The nanobody covers a patch of helix and loop on its target, a RiboL-PSP-HEPN domain-containing protein from Eubacteriales. One part is strongly acidic, with the target's Glu69, Glu73, Glu78, Asp79, Asp80 and Asp85. Beside it lie Leu62, Ser65 and Lys66, then Tyr58 and Lys59, and a greasy spot at Met88 and Leu89. The structures and binding outcomes here are all computed; no laboratory measurement supports them.

Target: MEKASTLEGFEKALFSLDSKLSGVINTKLEIRAIGGFAMMYYGIRNKGYTIDIDSLTYKFDLIVSKLIEEVGEELGLEDDWLNTDCAMLEGFMNELAQEITWRDSKYVFKNIDLKVPDILGLIRSKAKAIHDGGLVPRSTDKKDLIDLLRNMEVNSIEEINSNEELKFIKSKYDRCYKYLCDIECW

Starting nanobody: EVQLVESGGGLVQPGGSLRLSCAASGVTSSTDIMGWFRQAPGKGREFVATHKRLWRSVRTNYADSVKGRFTISRDNAGNSVYLQMNSLRAEDTAVYYCLFVPLTTNTNPEDYYYWGQGTQVTVSS

This is the structural model for those sequences.
Amino acid sequence: MEKASTLEGFEKALFSLDSKLSGVINTKLEIRAIGGFAMMYYGIRNKGYTIDIDSLTYKFDLIVSKLIEEVGEELGLEDDWLNTDCAMLEGFMNELAQEITWRDSKYVFKNIDLKVPDILGLIRSKAKAIHDGGLVPRSTDKKDLIDLLRNMEVNSIEEINSNEELKFIKSKYDRCYKYLCDIECW
Amino acid sequence: EVQLVESGGGLVQPGGSLRLSCAASGVTSSTDIMGWFRQAPGKGREFVATHKRLWRSVRTNYADSVKGRFTISRDNAGNSVYLQMNSLRAEDTAVYYCLFVPLTTNTNPEDYYYWGQGTQVTVSS
Repeated sequence: MEKASTLEGFEKALFSLDSKLSGVINTKLEIRAIGGFAMMYYGIRNKGYTIDIDSLTYKFDLIVSKLIEEVGEELGLEDDWLNTDCAMLEGFMNELAQEITWRDSKYVFKNIDLKVPDILGLIRSKAKAIHDGGLVPRSTDKKDLIDLLRNMEVNSIEEINSNEELKFIKSKYDRCYKYLCDIECW
Repeated sequence: EVQLVESGGGLVQPGGSLRLSCAASGVTSSTDIMGWFRQAPGKGREFVATHKRLWRSVRTNYADSVKGRFTISRDNAGNSVYLQMNSLRAEDTAVYYCLFVPLTTNTNPEDYYYWGQGTQVTVSS
């Protein structure tokens, strides 16, 4: 695992960054963490490693970017262990971020405002990734989606169809819905 | 103001190669992403490859569909990005767009995505 880290490793990095931000910024640094970090935060990825925290927010300014790199170097993480690449590259920032219900994290920071999606928000993110991947979605996204659905005690396409909160899968992400139809239950 | 000029597209047989170029002007950032997206007829724009420039390192990423066949690179000055496309297939047919994203700003919050106008790649017998 090349500079990958566990949830605990990223927790240490976040608190180190929080300390370094003191006296540097005037308002809290917004972090809206998705992906592997959020899966690990909820304990859904039992032996989870990931290389970064993807934040679904606008880009960081220069001084914050340098502090992120400094923390990464000190703790043996990638230089961009905290980044906004998903938001910047895929045009997802306003659309997906607005559809997600964001929850305050369990952490207490002085200089960081960290939120994570609720379980439905993670499902939205994975369903979109599977849909955008076209005919051959990545196996990691498929497994994560199934684990999220199990966490909600939804184990079949029949239960998807009867759940009002999950109807967006069919209406917005039909390639993901087709995948779930093909496997029927999990 | 950043401007992007793509070149190098064209018609090629399956199994052939092309090299796309994107020249950027007006670049003032030291950390950024340059890269390539493509759009086939009737489909949405999809990720192909990126070159991310950090303070001390570089990271490249590729879509699974092009790994091992496409290589992204950047010139020493950092103003041009290239996509070497080998072992081309019919499904690689698309308009290829250059992307530039400054990753940090200490001035203007209006820094955002910059797209080129695209260059056509057609893979056909």

Numbers simply count along each chain, so they don't follow an antibody scheme. At the start, CDR2 does much of the work. The binder's Trp55 lies against the target's Leu62, Lys66 and Glu69, while Lys52, Arg56 and Arg59 form salt bridges with target acids. CDR3 reaches Tyr58, Lys59 and Leu62. Each candidate below changes the parent, meaning the best design so far.

### Candidate 1: L54S + W55R + Y113E

These changes fall in CDR2 and late CDR3. Together they are predicted to be strongly damaging, so the parent stays. In the parent, Leu54 rests against the target's Asp79 and Asp80, Trp55 covers Leu62, Lys66 and Glu69, and Tyr113 grazes Met88 and Leu89. The model finds no reliable pose for the candidate. Losing Trp55's broad aromatic surface probably contributes, though the trial can't isolate it.

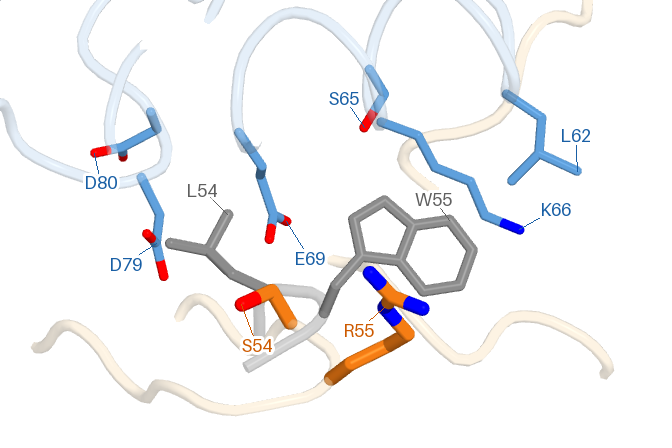
Close-up of W55R and L54S laid onto the parent's pose, near target residues Leu62, Ser65, Lys66, Glu69, Asp79 and Asp80; old side chains are gray, new ones orange and the target's residues blue. Dashes in these pictures mark polar contacts in a single prediction; the discussion ignores those that don't recur across predictions.

### Candidate 2: W55F + S57T + T105E

Two CDR2 changes join one in CDR3. The set is predicted to be advantageous and becomes the new parent. Phe55 still covers the target's Leu62, Lys66 and Glu69 and now meets Ser65, without Trp55's hydrogen bonds. Thr57 keeps the hydrogen bond to Asp79, and Glu105 only grazes Leu62. The pose also shifts, so the contacts don't show which change helps.

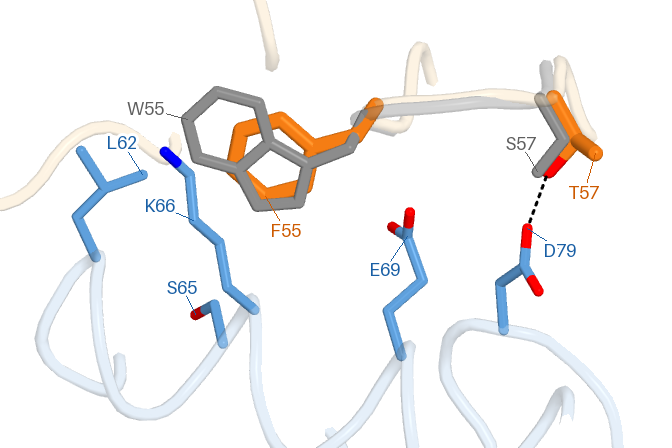
Close-up of W55F and S57T, with target residues Leu62, Ser65, Lys66, Glu69 and Asp79.

### Candidate 3: F55L + R56P + T104L

Here CDR2 changes at two neighboring positions and CDR3 at one. The combination is predicted to be strongly damaging; the parent is kept. Its Arg56 forms salt bridges with the target's Glu69, Glu73 and Asp79, beside the well-packed Phe55, while Thr104 lightly touches Lys59. The new pose is unreliable. One likely factor is that proline can't replace arginine's positive charge.

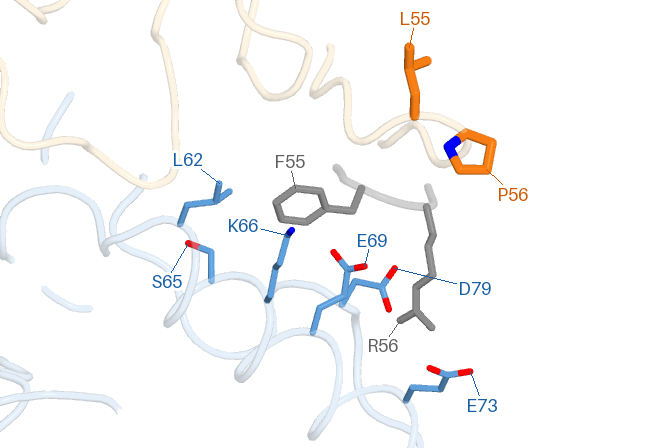
Close-up of F55L and R56P laid onto the parent's pose, with target residues Leu62, Ser65, Lys66, Glu69, Glu73 and Asp79.

### Candidate 4: K52H + R56N + E105M

Two basic CDR2 residues and one acidic CDR3 residue are replaced. This is predicted to be strongly damaging, and the parent remains. Lys52 had salt bridges with the target's Asp80 and Asp85, and Arg56 with Glu69, Glu73 and Asp79; Glu105 made only slight contact with Leu62. No dependable pose emerges. Weakened positive charge facing so many acids is a plausible reason.

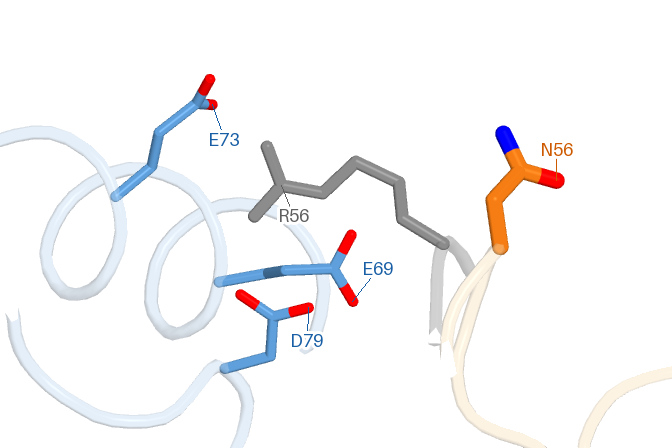
Close-up of R56N laid onto the parent's pose, with target residues Glu69, Glu73 and Asp79.

### Candidate 5: F55R + R56K + N108D

CDR2 gains an arginine and swaps another for lysine, while CDR3 gains an acid. The result is predicted to be damaging, though not among the severest losses, so the parent holds. Arg55 forms a salt bridge with the target's Glu69 but gives up Phe55's packing. Lys56 retains only the salt bridge with Glu73. Residue 108 has no steady target contact either way. The added charge at 55 apparently doesn't repay the lost aromatic surface.

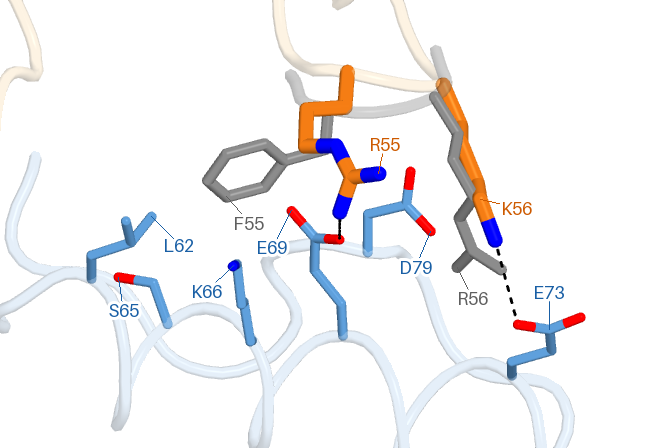
Close-up of F55R and R56K, with target residues Leu62, Ser65, Lys66, Glu69, Glu73 and Asp79.

### Candidate 6: T57S + L103V + E105D

One CDR2 change accompanies two in CDR3. They are predicted to be advantageous and are carried forward as the new parent. Ser57 preserves the hydrogen bond to the target's Asp79. Val103 now rests against Leu62, where Leu103 only brushed Lys59 and Phe60, and Asp105 lightly touches Asp61 and Leu62. Arg56 loses its salt bridge with Glu69 but gains a backbone hydrogen bond to it. The better fit of Val103 may help, but the credit is shared.

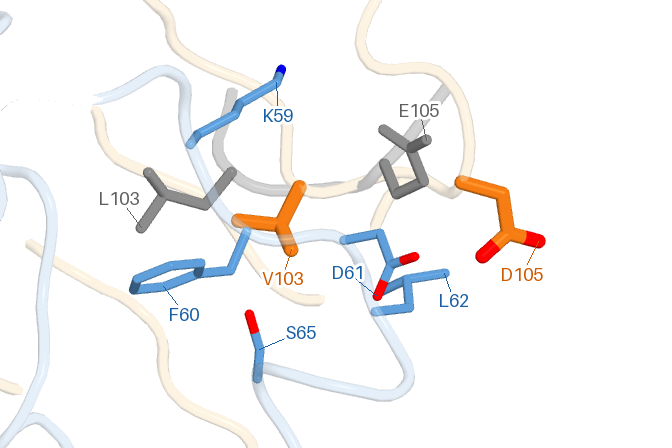
Close-up of L103V and E105D, with target residues Lys59, Phe60, Asp61, Leu62 and Ser65.

### Candidate 7: I33T + Y112E

This pair changes CDR1 and late CDR3. It is predicted to be neutral overall, so the parent is unchanged. Thr33 still sits against the target's Met88. Tyr112 had packed on Tyr58 and Lys59, with a side-chain hydrogen bond to Lys59's backbone; Glu112 instead forms a salt bridge with Lys59. That opposite-charge pairing may offset the lost aromatic contact.

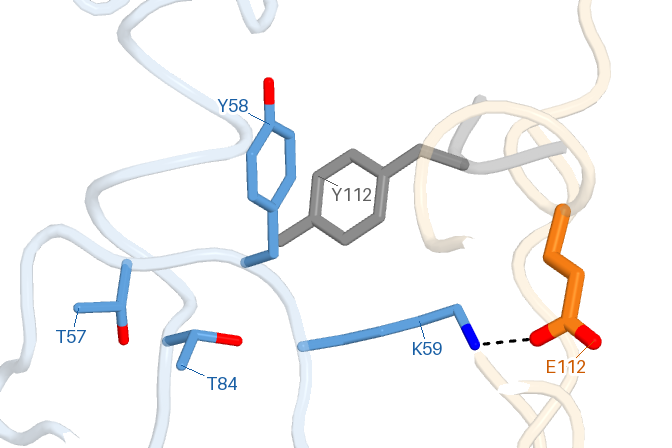
Close-up of Y112E, with target residues Thr57, Tyr58, Lys59 and Thr84.

### Candidate 8: F55Y + D111N + Y113D

One CDR2 aromatic and two CDR3 residues change. The candidate is predicted to be strongly damaging and is not carried forward. Tyr55 keeps contact with the target's Lys66 and Glu69 but loses Leu62 and Ser65. Asn111 grazes Lys59 much as Asp111 did. Asp113 only skims Met88, where Tyr113 had packed firmly; a small charged side chain is probably a poor partner for methionine.

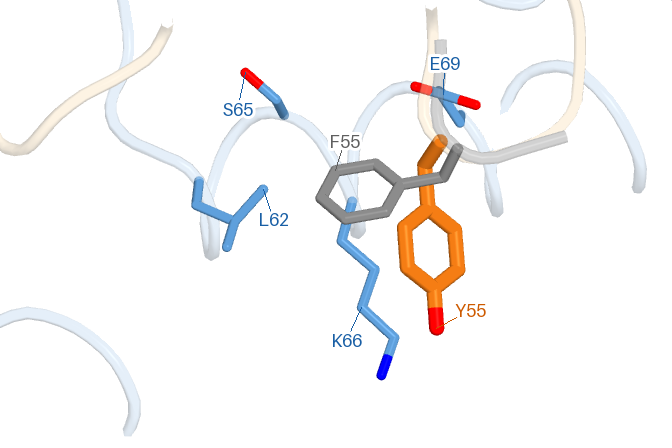
Close-up of F55Y, with target residues Leu62, Ser65, Lys66 and Glu69.

### Candidate 9: T107V + Y112E

Both changes are in CDR3, and Y112E returns with a different partner. The pair is predicted to be advantageous and becomes the new parent. Thr107 had only brushed the target's Asp61, and Val107 has no steady contact. Glu112 again makes a salt bridge with Lys59, while Pro109 and Glu110 gain packing on Lys59 and Tyr58. Charge pairing may contribute, but the contacts don't separate its effect from T107V's.

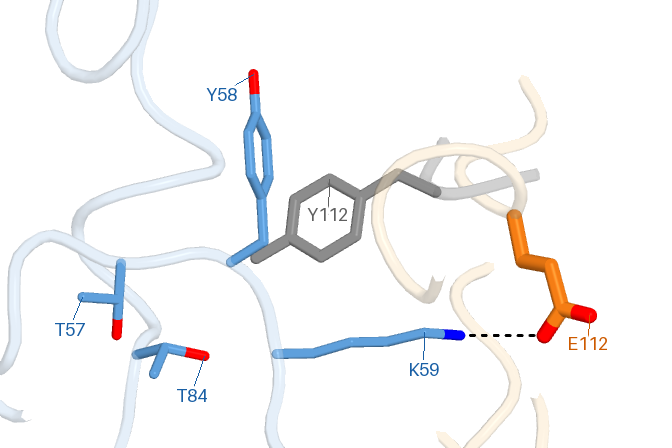
Close-up of Y112E in this candidate, with target residues Thr57, Tyr58, Lys59 and Thr84.

### Candidate 10: L54Q + R59H + D105Y

Two CDR2 positions and one in CDR3 change. They are predicted to be strongly damaging; the parent stays. Gln54 still lies against the target's Asp79 and Asp80, and Tyr105 gains packing on Leu62 and Ile63. His59, however, trades salt bridges with Glu78 and Asp80 for hydrogen bonds to Asp79 and Asp80. Histidine's weaker positive charge may matter here, although framework contacts to Met88 and Glu90 also vanish.

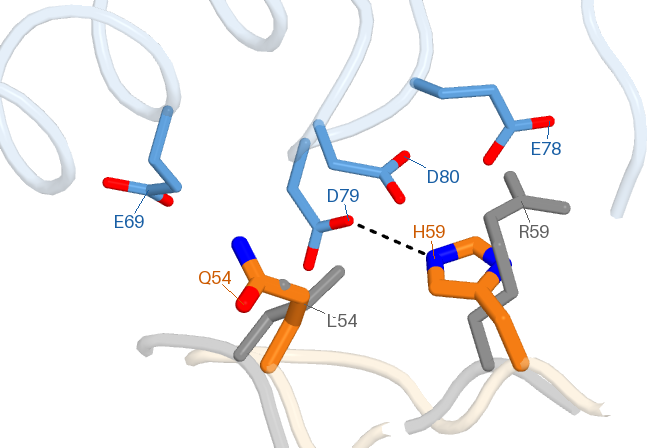
Close-up of R59H and L54Q, with target residues Glu69, Glu78, Asp79 and Asp80.

### Candidate 11: F55N + R56K + E112I

This set alters two CDR2 residues and one in CDR3. It is predicted to be strongly damaging, leaving the parent in place. Asn55 contacts only the target's Glu69, losing Leu62, Ser65 and Lys66. Lys56 keeps the Glu73 salt bridge but not the one with Asp79, and Ile112 packs on Lys59 without a salt bridge. Asparagine's small polar side chain likely covers this patch poorly.

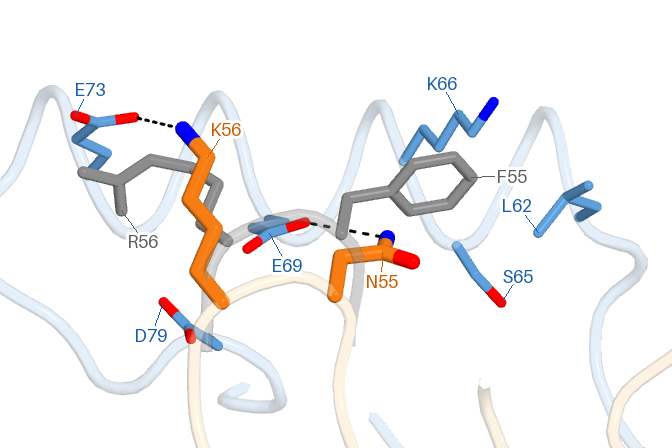
Close-up of F55N and R56K, with target residues Leu62, Ser65, Lys66, Glu69, Glu73 and Asp79.

### Candidate 12: L54S + F55S + Y113R

Two serines enter CDR2 and an arginine enters CDR3. Together they are predicted to be strongly damaging, so the parent survives. It had Leu54 against the target's Asp79 and Asp80, Phe55 across Leu62 to Glu69, and Tyr113 against Tyr58 and Met88. The model gives no trustworthy replacement pose. Serine is probably too small to fill Phe55's place.

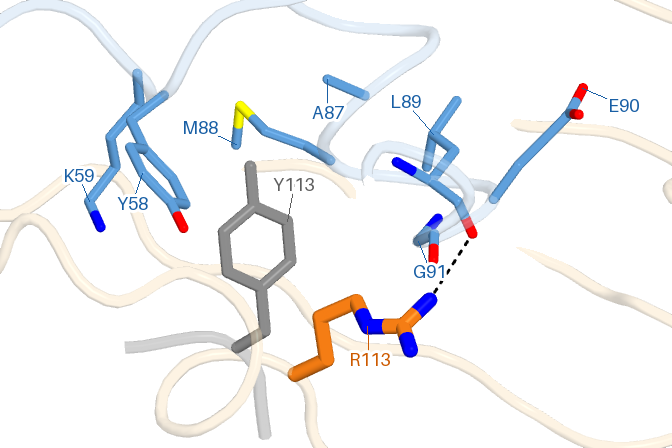
Close-up of Y113R, with target residues Tyr58, Lys59, Ala87, Met88, Leu89, Glu90 and Gly91.

### Candidate 13: F55N + P102D

One change is in CDR2, the other in CDR3. The pair is predicted to be strongly damaging, and the parent is retained. Phe55 had packed on the target's Leu62, Ser65, Lys66 and Glu69, while Pro102 made a backbone hydrogen bond to Lys59. The pose becomes uncertain, so the fate of these contacts is unclear. Lost aromatic packing is again a reasonable suspect.

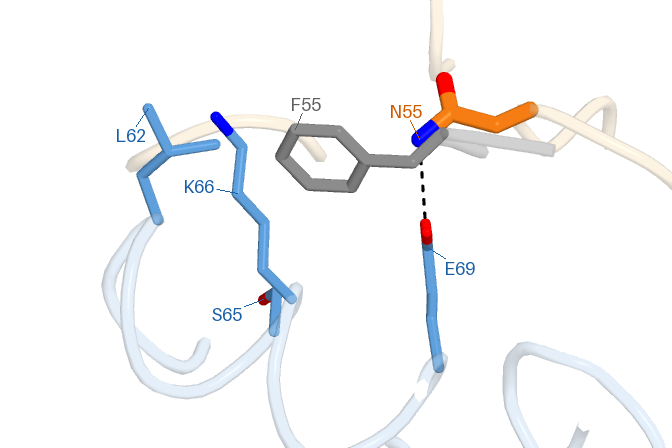
Close-up of F55N, with target residues Leu62, Ser65, Lys66 and Glu69.

### Candidate 14: L99I + D105W + P109E

All three changes are in CDR3. They are predicted to be strongly damaging, and the parent is unchanged. Trp105 gains packing on the target's Asp61 and Leu62, but Ile99 loses Met88, Glu109 loses Lys59 and the pose shifts. Trp105's bulk may force some of this rearrangement, though the trial can't prove it.

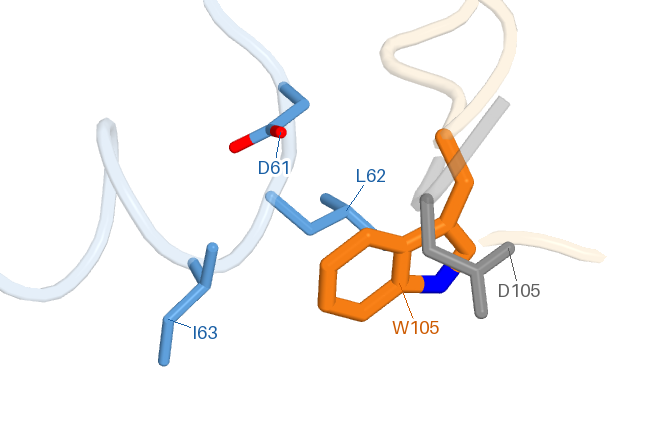
Close-up of D105W, with target residues Asp61, Leu62 and Ile63.

### Candidate 15: L54Y + E112D + Y113N

One CDR2 change meets two in late CDR3. The set is predicted to be strongly damaging; the parent continues. Its Leu54 touches the target's Asp79 and Asp80, Glu112 pairs with Lys59, and Tyr113 packs on Tyr58 and Met88. No reliable new pose appears. Aspartate keeps the negative charge, so charge alone doesn't explain the loss.

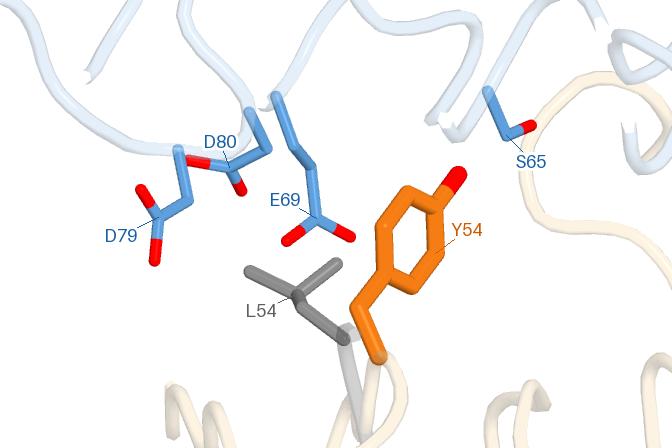
Close-up of L54Y laid onto the parent's pose, with target residues Ser65, Glu69, Asp79 and Asp80.

### Candidate 16: L54S + D105T

This is a smaller set, with one change each in CDR2 and CDR3. It is predicted to be strongly damaging, so the parent stands. Leu54 had rested against the target's Asp79 and Asp80, whereas Asp105 had only grazed Asp61 and Leu62. The pose is no longer dependable. Serine's smaller surface at 54 may be part of the problem.

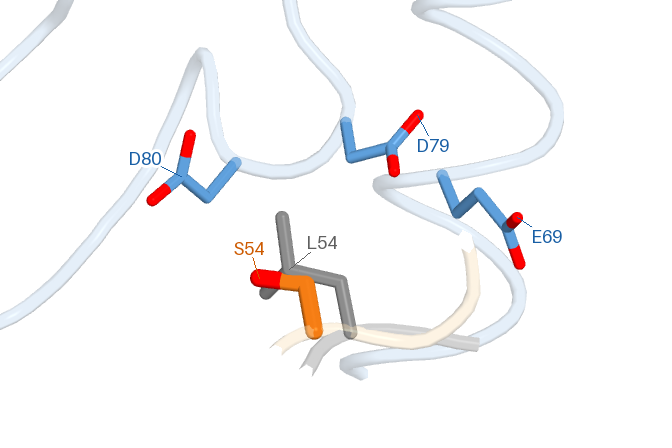
Close-up of L54S, with target residues Glu69, Asp79 and Asp80.

### Candidate 17: V103L + E112N + Y113R

Three CDR3 positions change. The outcome is predicted to be strongly damaging, and the parent is kept. Leu103 moves from the target's Leu62 to Met88, and Asn112 merely grazes Lys59. Arg113 gains side-chain hydrogen bonds to the backbone of Met88 and Leu89, but the pose shifts. Neutral asparagine can't replace Glu112's salt bridge, a likely contributor.

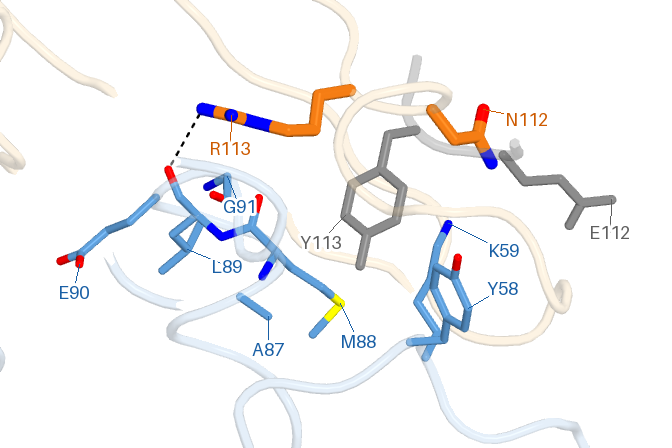
Close-up of Y113R and E112N, with target residues Tyr58, Lys59, Ala87, Met88, Leu89, Glu90 and Gly91.

### Candidate 18: L54H + F55V + D105M

Two neighboring CDR2 residues change along with one in CDR3. They are predicted to be strongly damaging, and the parent is not replaced. Leu54 and Phe55 had spanned the target's Asp79, Asp80 and the Leu62-to-Glu69 patch; Asp105 made only light contact. The new pose is unreliable. Valine offers less surface than phenylalanine, which may weaken the packing.

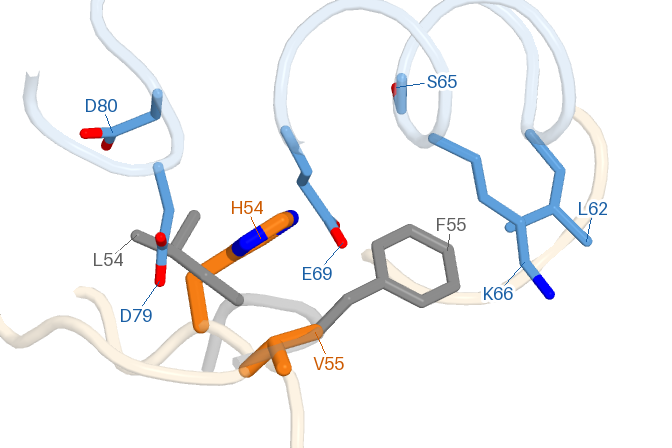
Close-up of F55V and L54H, with target residues Leu62, Ser65, Lys66, Glu69, Asp79 and Asp80.

### What this target wants from a binder

The best design is candidate 9, predicted to bind far better than the start. It carries W55F + L103V + T105D + T107V + Y112E; position 57 has returned to serine.

Final nanobody: EVQLVESGGGLVQPGGSLRLSCAASGVTSSTDIMGWFRQAPGKGREFVATHKRLFRSVRTNYADSVKGRFTISRDNAGNSVYLQMNSLRAEDTAVYYCLFVPVTDNVNPEDEYYWGQGTQVTVSS

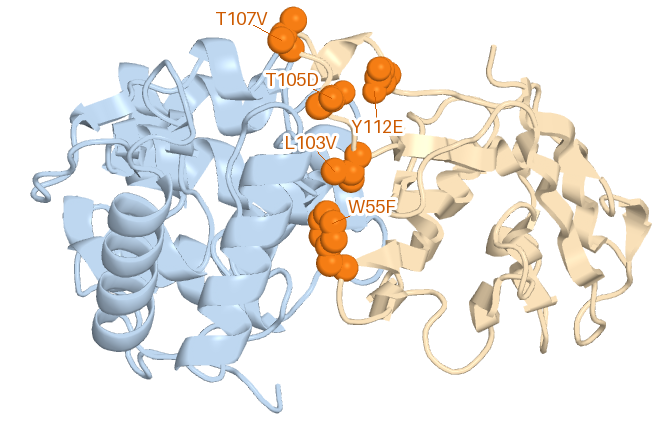
The whole final complex, with the target pale blue, the binder pale orange and the side chains that differ from the start shown as orange spheres.

The predictions favor Phe at binder position 55, against the target's Leu62, Ser65, Lys66 and Glu69. Small, polar, charged or merely aliphatic replacements all appear in losing sets, and so does Tyr, so aromaticity alone isn't enough. Leu54 is also worth keeping: Ser, Gln, Tyr and His all fared badly in combination.

Facing the target's acids, the predictions favor Lys52, Arg56 and Arg59. Lysine at 56 was no safe substitute in the sets tried. Ser or Thr at 57 preserves the hydrogen bond to Asp79.

In CDR3, Val103 suits Leu62, and Glu112 can pair with Lys59; Asp, Asn and Ile at 112 appear only in losing sets. Tyr113 looks valuable beside Tyr58 and Met88. At 105, a small acid fits the best design, while extra bulk brought contacts without a predicted gain.

Avoid trading broad packing for one new polar contact, or removing positive charge near the acidic patch. Since every candidate combined changes, these are leads to test singly, not proven rules.